# A nanobody against a DUF1697 domain-containing protein

The starting design was a 126-residue nanobody (VHH) that sat against its target, a DUF1697 domain-containing protein from Lactobacillaceae, mainly through CDR3, with support from CDR1 and CDR2. All structures and outcomes here came from computation, and no affinity was measured.

Target sequence: MDYLLILRGINGGSYHPVKMATLRALLTAAGFVHVTSYANSGNLCFTSNQSQPACEQRIAAVLSNNFAFPINFGVFAKSAFLAELQQAPTWWDGQGNRQHMCLFKLQDYGEHDTWLHDHLAPIDQVAMTPHLIFWTVAATGNFQHSWYGQVWGTAFYRQTSTRSYRTTHKLWQLLQERTT

Starting nanobody: QVQLVESGGGLVQAGGSLRLSCAVSGRILSDYIIGWFRQAPGKEREFVAGIFWGSGNSYVADSAKGRFTISRDNAKNSVYLQMDSLKPEDTALYYCAAAGVKFTDDPFAVGNMDYWGQGTQVTVSS

This is the structural model for those sequences.
């Protein structure tokens, strides 16, 4: 079974450095197969015959044993990610002077969905699937008026990891191209 | 093109208060963020509090929540960190930093800051 691994908050310049080559080697040594990565923000693909929760447990151990700082993450079955991205709303299209984001619900994601809907600003458009949140801010340069600008440091925000429209579709393409 | 100068540090007894100031010179746009960070000896630099320049929306790190307040004064091009109920573990070199807003996991991540001040020392005695 193929999986997507998303790490949160790594490689912010010299802060919380994680070399992708090192991480790929650590995951391979932990028994994951065909470990690949894309960019430096913590996007990895791997193959395992274990369940998603079992993969999560093993990855948590790898991260905690090999890095001096906490790293939150999420593990997503290929089939779930591919199907959920197909449910993206038509307004989440990468077009215009709008900002289009995908938030990945991480391994510790709580019950935030109703709370998020209740707190949106008029310029925010949000749609949710079991593992993803599609978020478009209607006007570039008005970030400070968006709910996005108000969620930092909340448990909700720390329990998600943000990728752009372009990166999200690249990950979808890379997962589809895997041969298992 | 943006310069940041911190002031207001010093020695204070536990339970006391200090107010740090960050004077900003150069062009600040409404979509900039300003953050306070600190670095204790032997530790990594960490986020303390941050503010959106345009809206005044702010966030304080969990370790400082309820004790520290961040604010801005547009007329003086300044950002303030009010630190109350200080503890010995608050002892650190405190930095002001600025960047344009980025749509990312941690807009106040150390690596996302484009401009840094030189820091002001805060020492909290027991």
């Amino acid at each position: 079974m193929d999986y997507l691994l998303i790490l949160r908050g790594i490689n912010g310049g010299s802060y919380h450095p994680v070399k992708m080559a090192t991480l790929r080697a650590l995951l391979t040594a932990a028994g994951f197969v065909h470990v690949t990565s894309y960019a430096n923000s913590g996007n990895l693909c791997f193959t395992s015959n274990q369940s998603q929760p079992a993969c999560e447990q093993r990855i948590a151990a790898v991260l905690s044993n090999n890095f001096a700082f906490p790293i939150n993450f999420g593990v997503f079955a290929k089939s779930a990610f591919l199907a959920e991205l197909q449910q993206a709303p038509t307004w989440w299209d990468g077009q215009g002077n709008r900002q289009h984001m995908c938030l990945f619900k991480l391994q510790d994601y709580g019950e935030h969905d109703t709370w998020l809907h209740d707190h949106l600003a008029p310029i925010d458009q949000v749609a949710m699937t079991p593992h993803l949140i599609f978020w478009t801010v209607a006007a570039t340069g008005n970030f400070q008026h968006s709910w996005y600008g108000q969620v930092w440091g909340t448990a909700f925000y720390r329990q998600t990891s943000t990728r752009s429209y372009r990166t999200t579709h690249k990950l979808w393409q890379l997962l589809q191209e895997r041969t298992t | 093109q943006v310069q940041l100068v911190e002031s207001g540090g010093g020695l204070v007894q536990a339970g006391g208060s200090l107010r740090l100031s960050c004077a900003v010179s150069g062009r600040i746009l409404s979509d900039y963020i300003i953050g306070w960070f600190r670095q204790a000896p032997g530790k990594e630099r960490e986020f303390v509090a941050g503010i959106f320049w345009g809206s005044g929306n702010s966030y304080v790190a969990d370790s400082a929540k309820g004790r520290f307040t961040i604010s801005r004064d547009n007329a003086k091009n300044s950002v303030y960190l009010q630190m109350d109920s200080l503890k010995p573990e608050d002892t650190a070199l405190y930095y002001c930093a600025a960047a344009g807003v980025k749509f990312t996991d941690d807009p106040f991540a150390v690596g996302n800051m484009d401009y840094w001040g030189q820091g002001t020392q805060v020492t909290v005695s027991s």

Residues are numbered sequentially along each chain, without an antibody numbering scheme. In CDR3, Phe103 lay against the target's Gln99, Met101, Phe143 and Tyr148, while Asp105 formed a salt bridge with target Arg163. The binder's Ile33, Phe52, Tyr59, Pro107 and Phe108 gathered around target Trp152.

## Trial 1: Asp31 to Asn and Asp106 to Glu

Replacing Asp31 with Asn and Asp106 with Glu made the binder stick more tightly, as modelled. CDR1 position 31 had no steady contact before or after. In CDR3, where Asp106 had also lacked one, the longer Glu formed a salt bridge with target Arg8 and touched Gly9 and Tyr15. That reach may explain the gain, though neither replacement was tested alone. Both were carried forward.

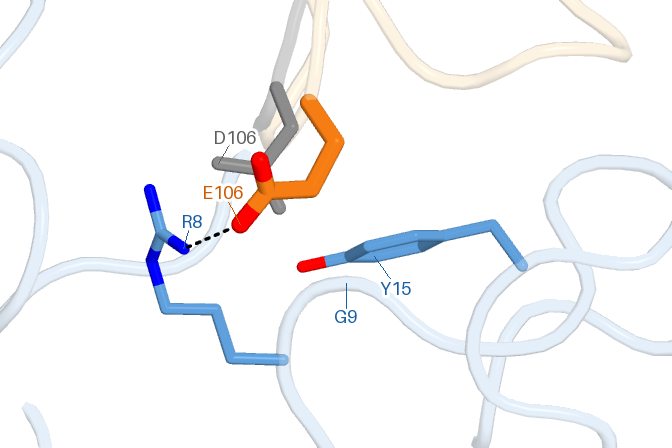
Asp106 to Glu near target Arg8, Gly9 and Tyr15, with the old side chain gray, the new one orange and target residues blue. Throughout, dashed lines are the polar contacts of just the one model drawn; the discussion ignores those that don't recur across predictions.

## Trial 2: Ala109 to Val

With Ala109 to Val applied, predicted binding was roughly maintained. Both side chains at this CDR3 position rested on target Gly12 and Tyr15, so the extra bulk apparently added little, although binder Asn31 gained contact with target Phe143. Ala109 stayed.

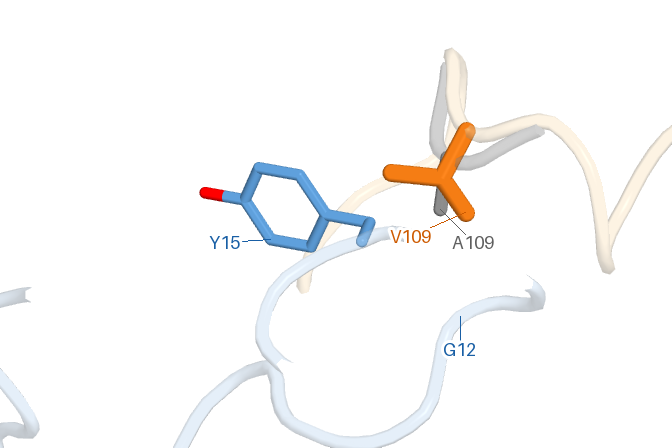
Ala109 to Val near target Gly12 and Tyr15.

## Trial 3: Glu106 to Phe

With Glu106 to Phe, the modelled complex seemed more tightly bound. The salt bridge to target Arg8 gave way to a ring lying against Gly12 and Tyr15, and the pose shifted. CDR1 became engaged: Leu29 touched target Gln144, Ser30 hydrogen-bonded to Gln150, and Asn31 to the Gln144 backbone. Binder Tyr59, Ala109 and Gly111 lost contacts, but aromatic packing and the new pose probably outweighed this. Phe106 was kept.

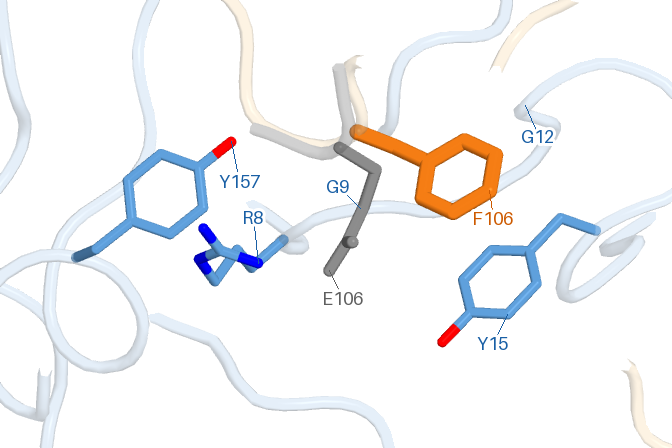
Glu106 to Phe near target Arg8, Gly12 and Tyr15.

## Trial 4: Val101 to Thr

As for Val101 to Thr, the binder ended up with worse predicted binding. This CDR3 valine had touched target Gln144, Gly149 and Trp152, with a backbone hydrogen bond to Gln144. The similarly shaped but more polar Thr touched Tyr148 and Trp152 and lacked that bond, a possible cause of the decline. Val101 stayed.

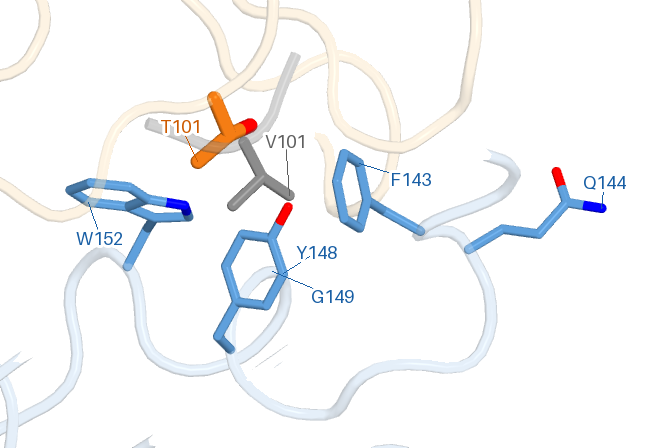
Val101 to Thr near target Gln144, Tyr148, Gly149 and Trp152.

## Trial 5: Gly100 to Pro

The Gly100 to Pro variant was predicted to bind less tightly than the running best. Gly100, in CDR3, had only grazed target Gln144 and Trp152, and Pro made no steady contact. The hydrogen bonds from binder Ser30 and Asn31 disappeared, suggesting that proline's constrained backbone disturbed neighbouring CDR1. Gly100 remained.

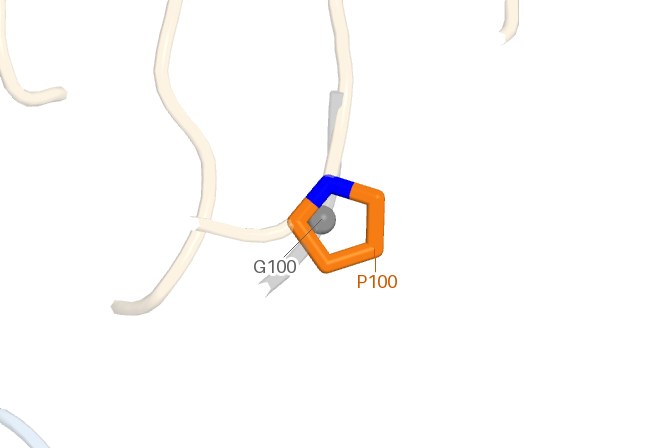
Gly100 to Pro, with the old binder laid onto the new pose and no target residue near enough to draw.

## Trial 6: Phe52 to Leu

Against the running best, Phe52 to Leu raised predicted affinity. In CDR2, Leu retained Phe's contact with target Trp152 and added Gln150. Binder Tyr59 regained Trp152 and hydrogen-bonded to target Tyr15, while Asn57 lost its bond to the Gly153 backbone. The smaller hydrophobic side chain may have let CDR2 settle more snugly. Leu52 was carried forward.

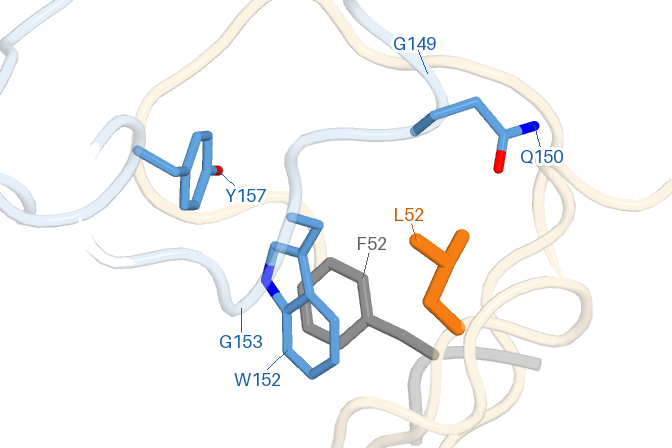
Phe52 to Leu near target Gln150 and Trp152.

## Trial 7: Asp105 to Leu

Put simply, Asp105 to Leu made the binder stick far less tightly in the prediction. Besides its salt bridge to target Arg163, the Asp side chain had hydrogen-bonded to Ser161 and the backbones of Gly9 and Thr162. Leu can do none of this, which probably explains why no reliable binding pose emerged. Asp105 stayed.

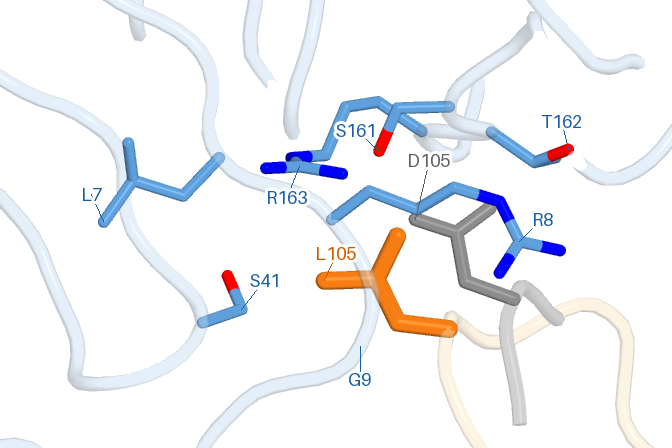
Asp105 to Leu near target Gly9, Ser161, Thr162 and Arg163.

## Trial 8: Thr104 to Ile

With Thr104 to Ile applied, computed binding was about unchanged. Both residues hydrogen-bonded to target Tyr148 and Tyr157 through their own backbone, so the threonine hydroxyl seemed dispensable at this CDR3 position. Thr104 was retained.

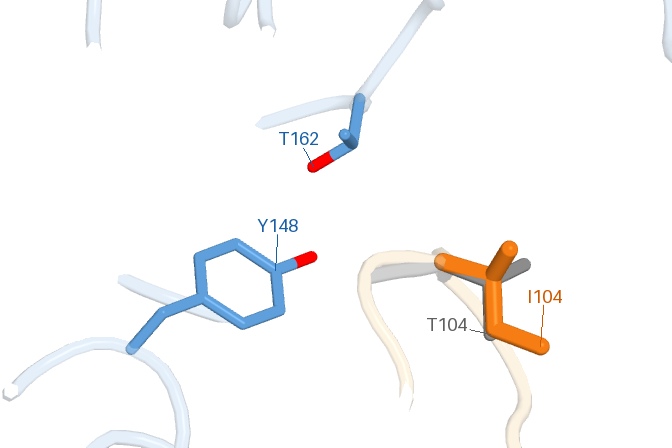
Thr104 to Ile near target Tyr148 and Thr162.

## Trial 9: Asn31 to Val and Pro107 to Ala

With Asn31 to Val and Pro107 to Ala, the modelled complex seemed far more loosely bound. Val31 lost Asn's hydrogen bond to the target's Gln144 backbone and had no steady contact, and binder Ser30 and Leu52 let go of target Gln150. Ala107 still touched target Trp152, but may have left CDR3 more flexible. The two effects could not be separated, and neither replacement was kept.

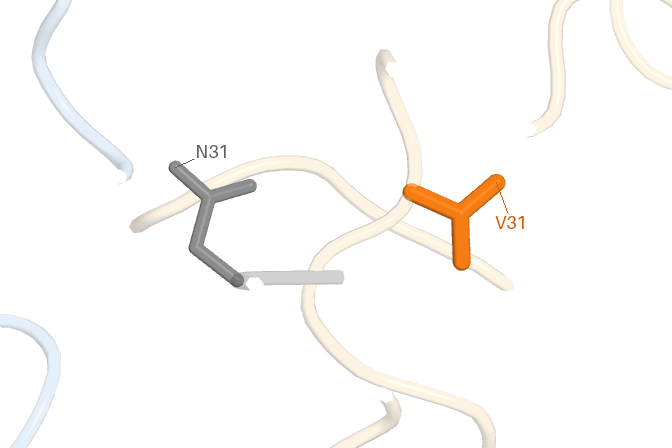
Asn31 to Val, with the old binder overlaid on the new pose and no target residue within drawing range.

## Trial 10: Asn31 to Glu

As for Asn31 to Glu, predicted binding ended up worse. Glu still touched target Gln144 and Gly149 but lacked the hydrogen bond to the Gln144 backbone, plausibly because a carboxylate cannot donate one as an amide can. Binder Val101 also lost its bond to Gln144. Asn31 remained.

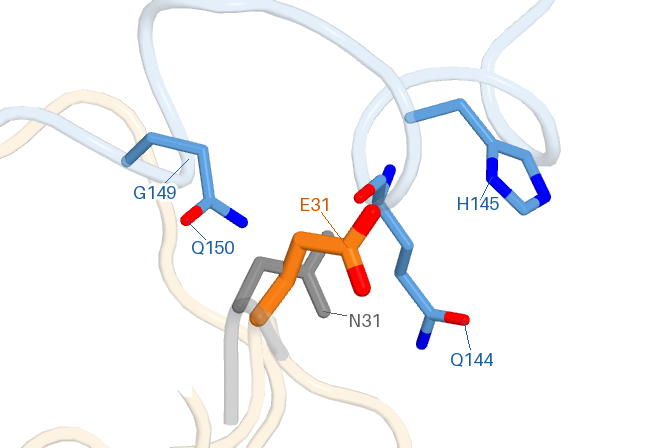
Asn31 to Glu near target Gln144 and Gly149.

## Trial 11: Ile51 to Met

The Ile51 to Met variant was expected to bind less tightly than the running best. Either residue at this CDR2 position only brushed target Trp152, so the contacts did not explain the result. Ile51 stayed.

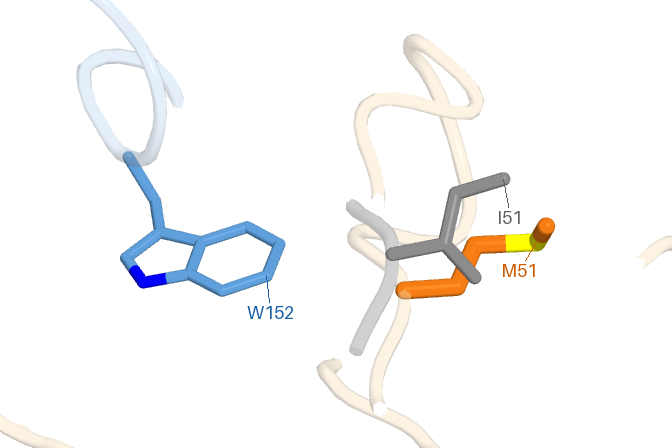
Ile51 to Met near target Trp152.

## Trial 12: Asn31 to Pro and Leu52 to Phe

Relative to the running best, Asn31 to Pro with Leu52 to Phe sharply lowered computed affinity. Pro31 touched only target Gly149, and Phe52 only Trp152. The hydrogen bonds from binder Ser30, Asn31 and Val101 all went. Phe52 had already fared worse than Leu, so both replacements may have contributed. Neither was adopted.

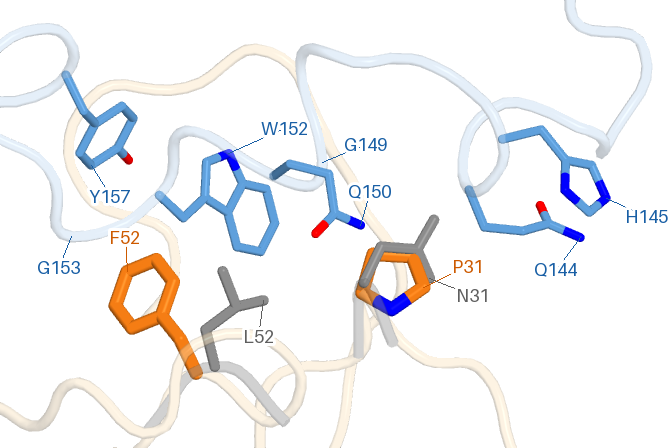
Asn31 to Pro and Leu52 to Phe near target Gln144, Gly149, Gln150 and Trp152.

## Trial 13: Asp105 to Asn and Phe106 to Tyr

Asp105 to Asn with Phe106 to Tyr made the binder stick much less tightly, as modelled. No dependable pose was found. Asn resembles Asp in shape but lacks the charge to pair with target Arg163, a plausible cause, although the hydroxyl added to the ring that had faced target Gly12 and Tyr15 could also have mattered. Both were discarded.

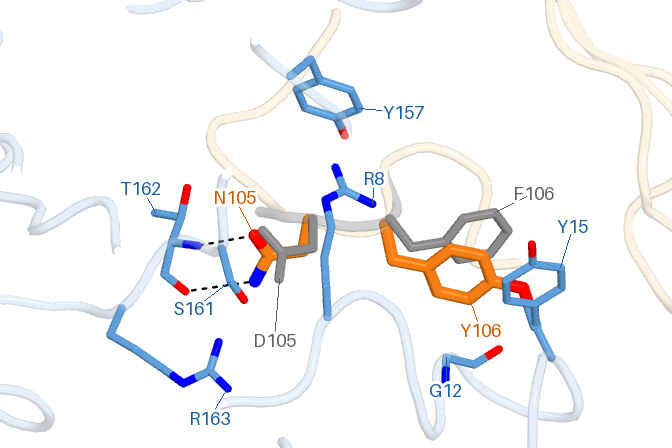
Asp105 to Asn and Phe106 to Tyr near target Gly12, Tyr15, Ser161 and Arg163.

## Trial 14: Val101 to Tyr

With Val101 to Tyr applied, predicted binding was greatly reduced. Tyr reached target Phe143 and Tyr148 and hydrogen-bonded to Ser146, but abandoned Gln144, while binder Phe103 lost its own contact with Ser146. Together with the Thr result, this suggested that a compact, nonpolar residue best preserved the backbone bond to Gln144. Val101 stayed.

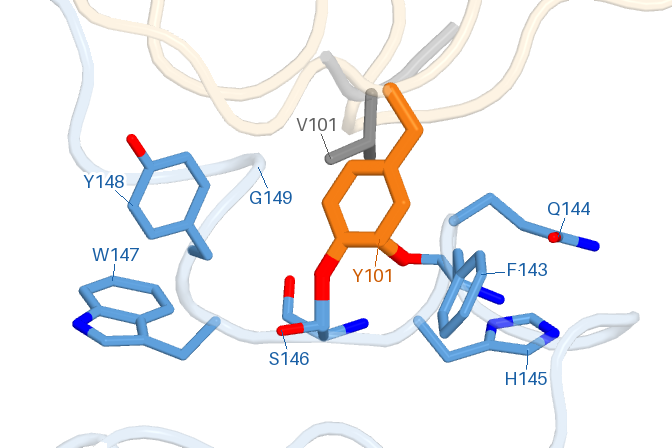
Val101 to Tyr near target Phe143, Gln144, Ser146 and Tyr148.

## Trial 15: Phe106 to Met

With Phe106 to Met, the computed complex seemed much looser. Met left target Tyr15 and lay along Gly9, Ile10 and Gly12. Neighbouring Asp105 lost its hydrogen bonds to target Arg8 and Gly9, and Val101 its bond to Gln144. Hydrophobicity alone was apparently insufficient: both Glu and Phe had reached Tyr15. Phe106 remained.

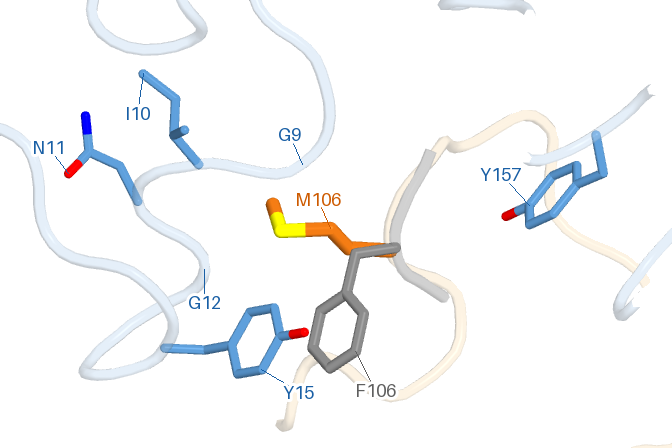
Phe106 to Met near target Gly9, Ile10, Gly12 and Tyr15.

## Trial 16: Gly50 to Ser

As for Gly50 to Ser, the binder ended up far worse in predicted binding. Gly50, in CDR2, had skimmed target Trp152, whereas Ser had no steady contact, and binder Val101 came away from target Gln144. Even a small side chain may have crowded the binder's loops. Gly50 was retained.

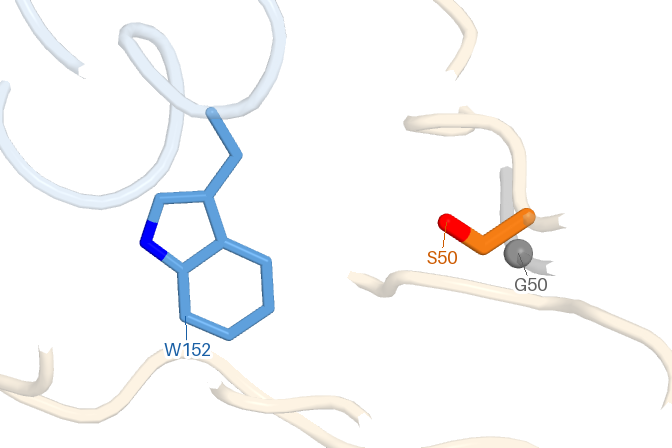
Gly50 to Ser near target Trp152.

## Trial 17: Tyr59 to Phe and Asp105 to Trp

The variant with Tyr59 to Phe and Asp105 to Trp was predicted to bind far less tightly than the running best. It could not be placed reliably on the target. Phe removed the hydroxyl that had bonded to target Tyr15, and Trp put a bulky, neutral ring in place of the charge facing Arg163. The Leu105 result pointed toward the latter, but the Tyr59 replacement was never isolated. Neither was kept.

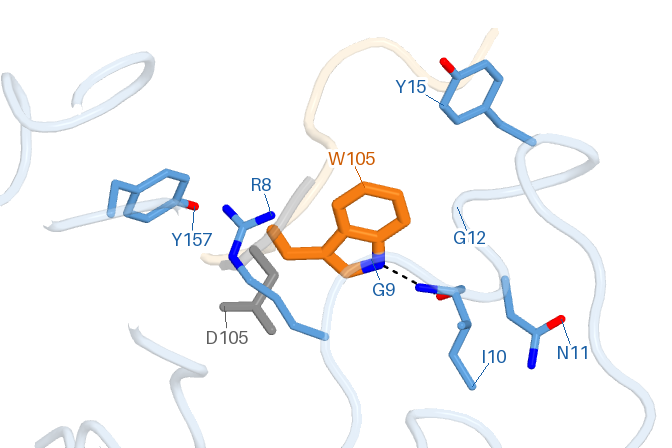
Asp105 to Trp near target Arg8, Gly9 and Tyr157.

## The final design

The best design came from trial 6, carrying Asp31 to Asn, Phe52 to Leu and Asp106 to Phe. Its predicted binding was far better than the start's, and its interface was modelled with confidence.

Final nanobody: QVQLVESGGGLVQAGGSLRLSCAVSGRILSNYIIGWFRQAPGKEREFVAGILWGSGNSYVADSAKGRFTISRDNAKNSVYLQMDSLKPEDTALYYCAAAGVKFTDFPFAVGNMDYWGQGTQVTVSS

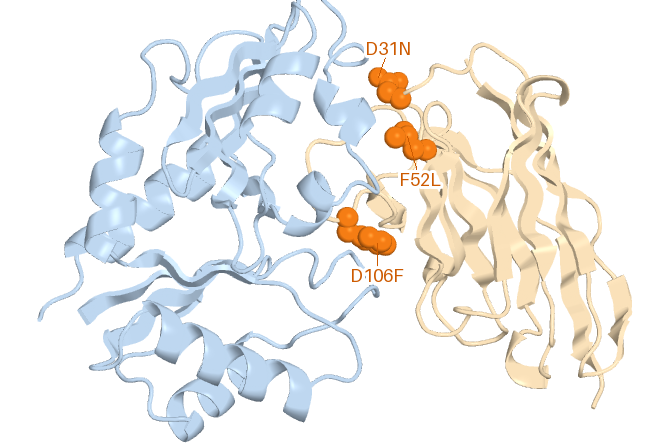
The final complex, with the target pale blue, the binder pale orange and side chains that differ from the start as orange spheres.

## What this target wants from a binder

The predictions favored a short, acidic anchor at binder position 105, facing target Arg163, Ser161 and the nearby backbone. Every variant lacking Asp105 lost a reliable pose. Beside it, they favored aromatic Phe106 against target Gly12 and Tyr15, over Glu and especially Met.

Around target Gln144, Gly149 and Gln150, they favored an amide at binder position 31, compact Val at 101 and Leu over Phe at 52. Binder Phe103 covered the target's Met101, Phe143 and Tyr148, and Phe108 met Trp152, though neither was varied. Pro107 and Tyr59 also contacted Trp152 but were changed only in pairs.

Positions 104 and 109 tolerated Ile and Val, respectively, without predicted gain. The predictions argued against removing the charge at 105, placing Thr or Tyr at 101 or Glu at 31, and substituting Ser for Gly50, Met for Ile51 or Pro for Gly100, even though those last positions hardly met the target.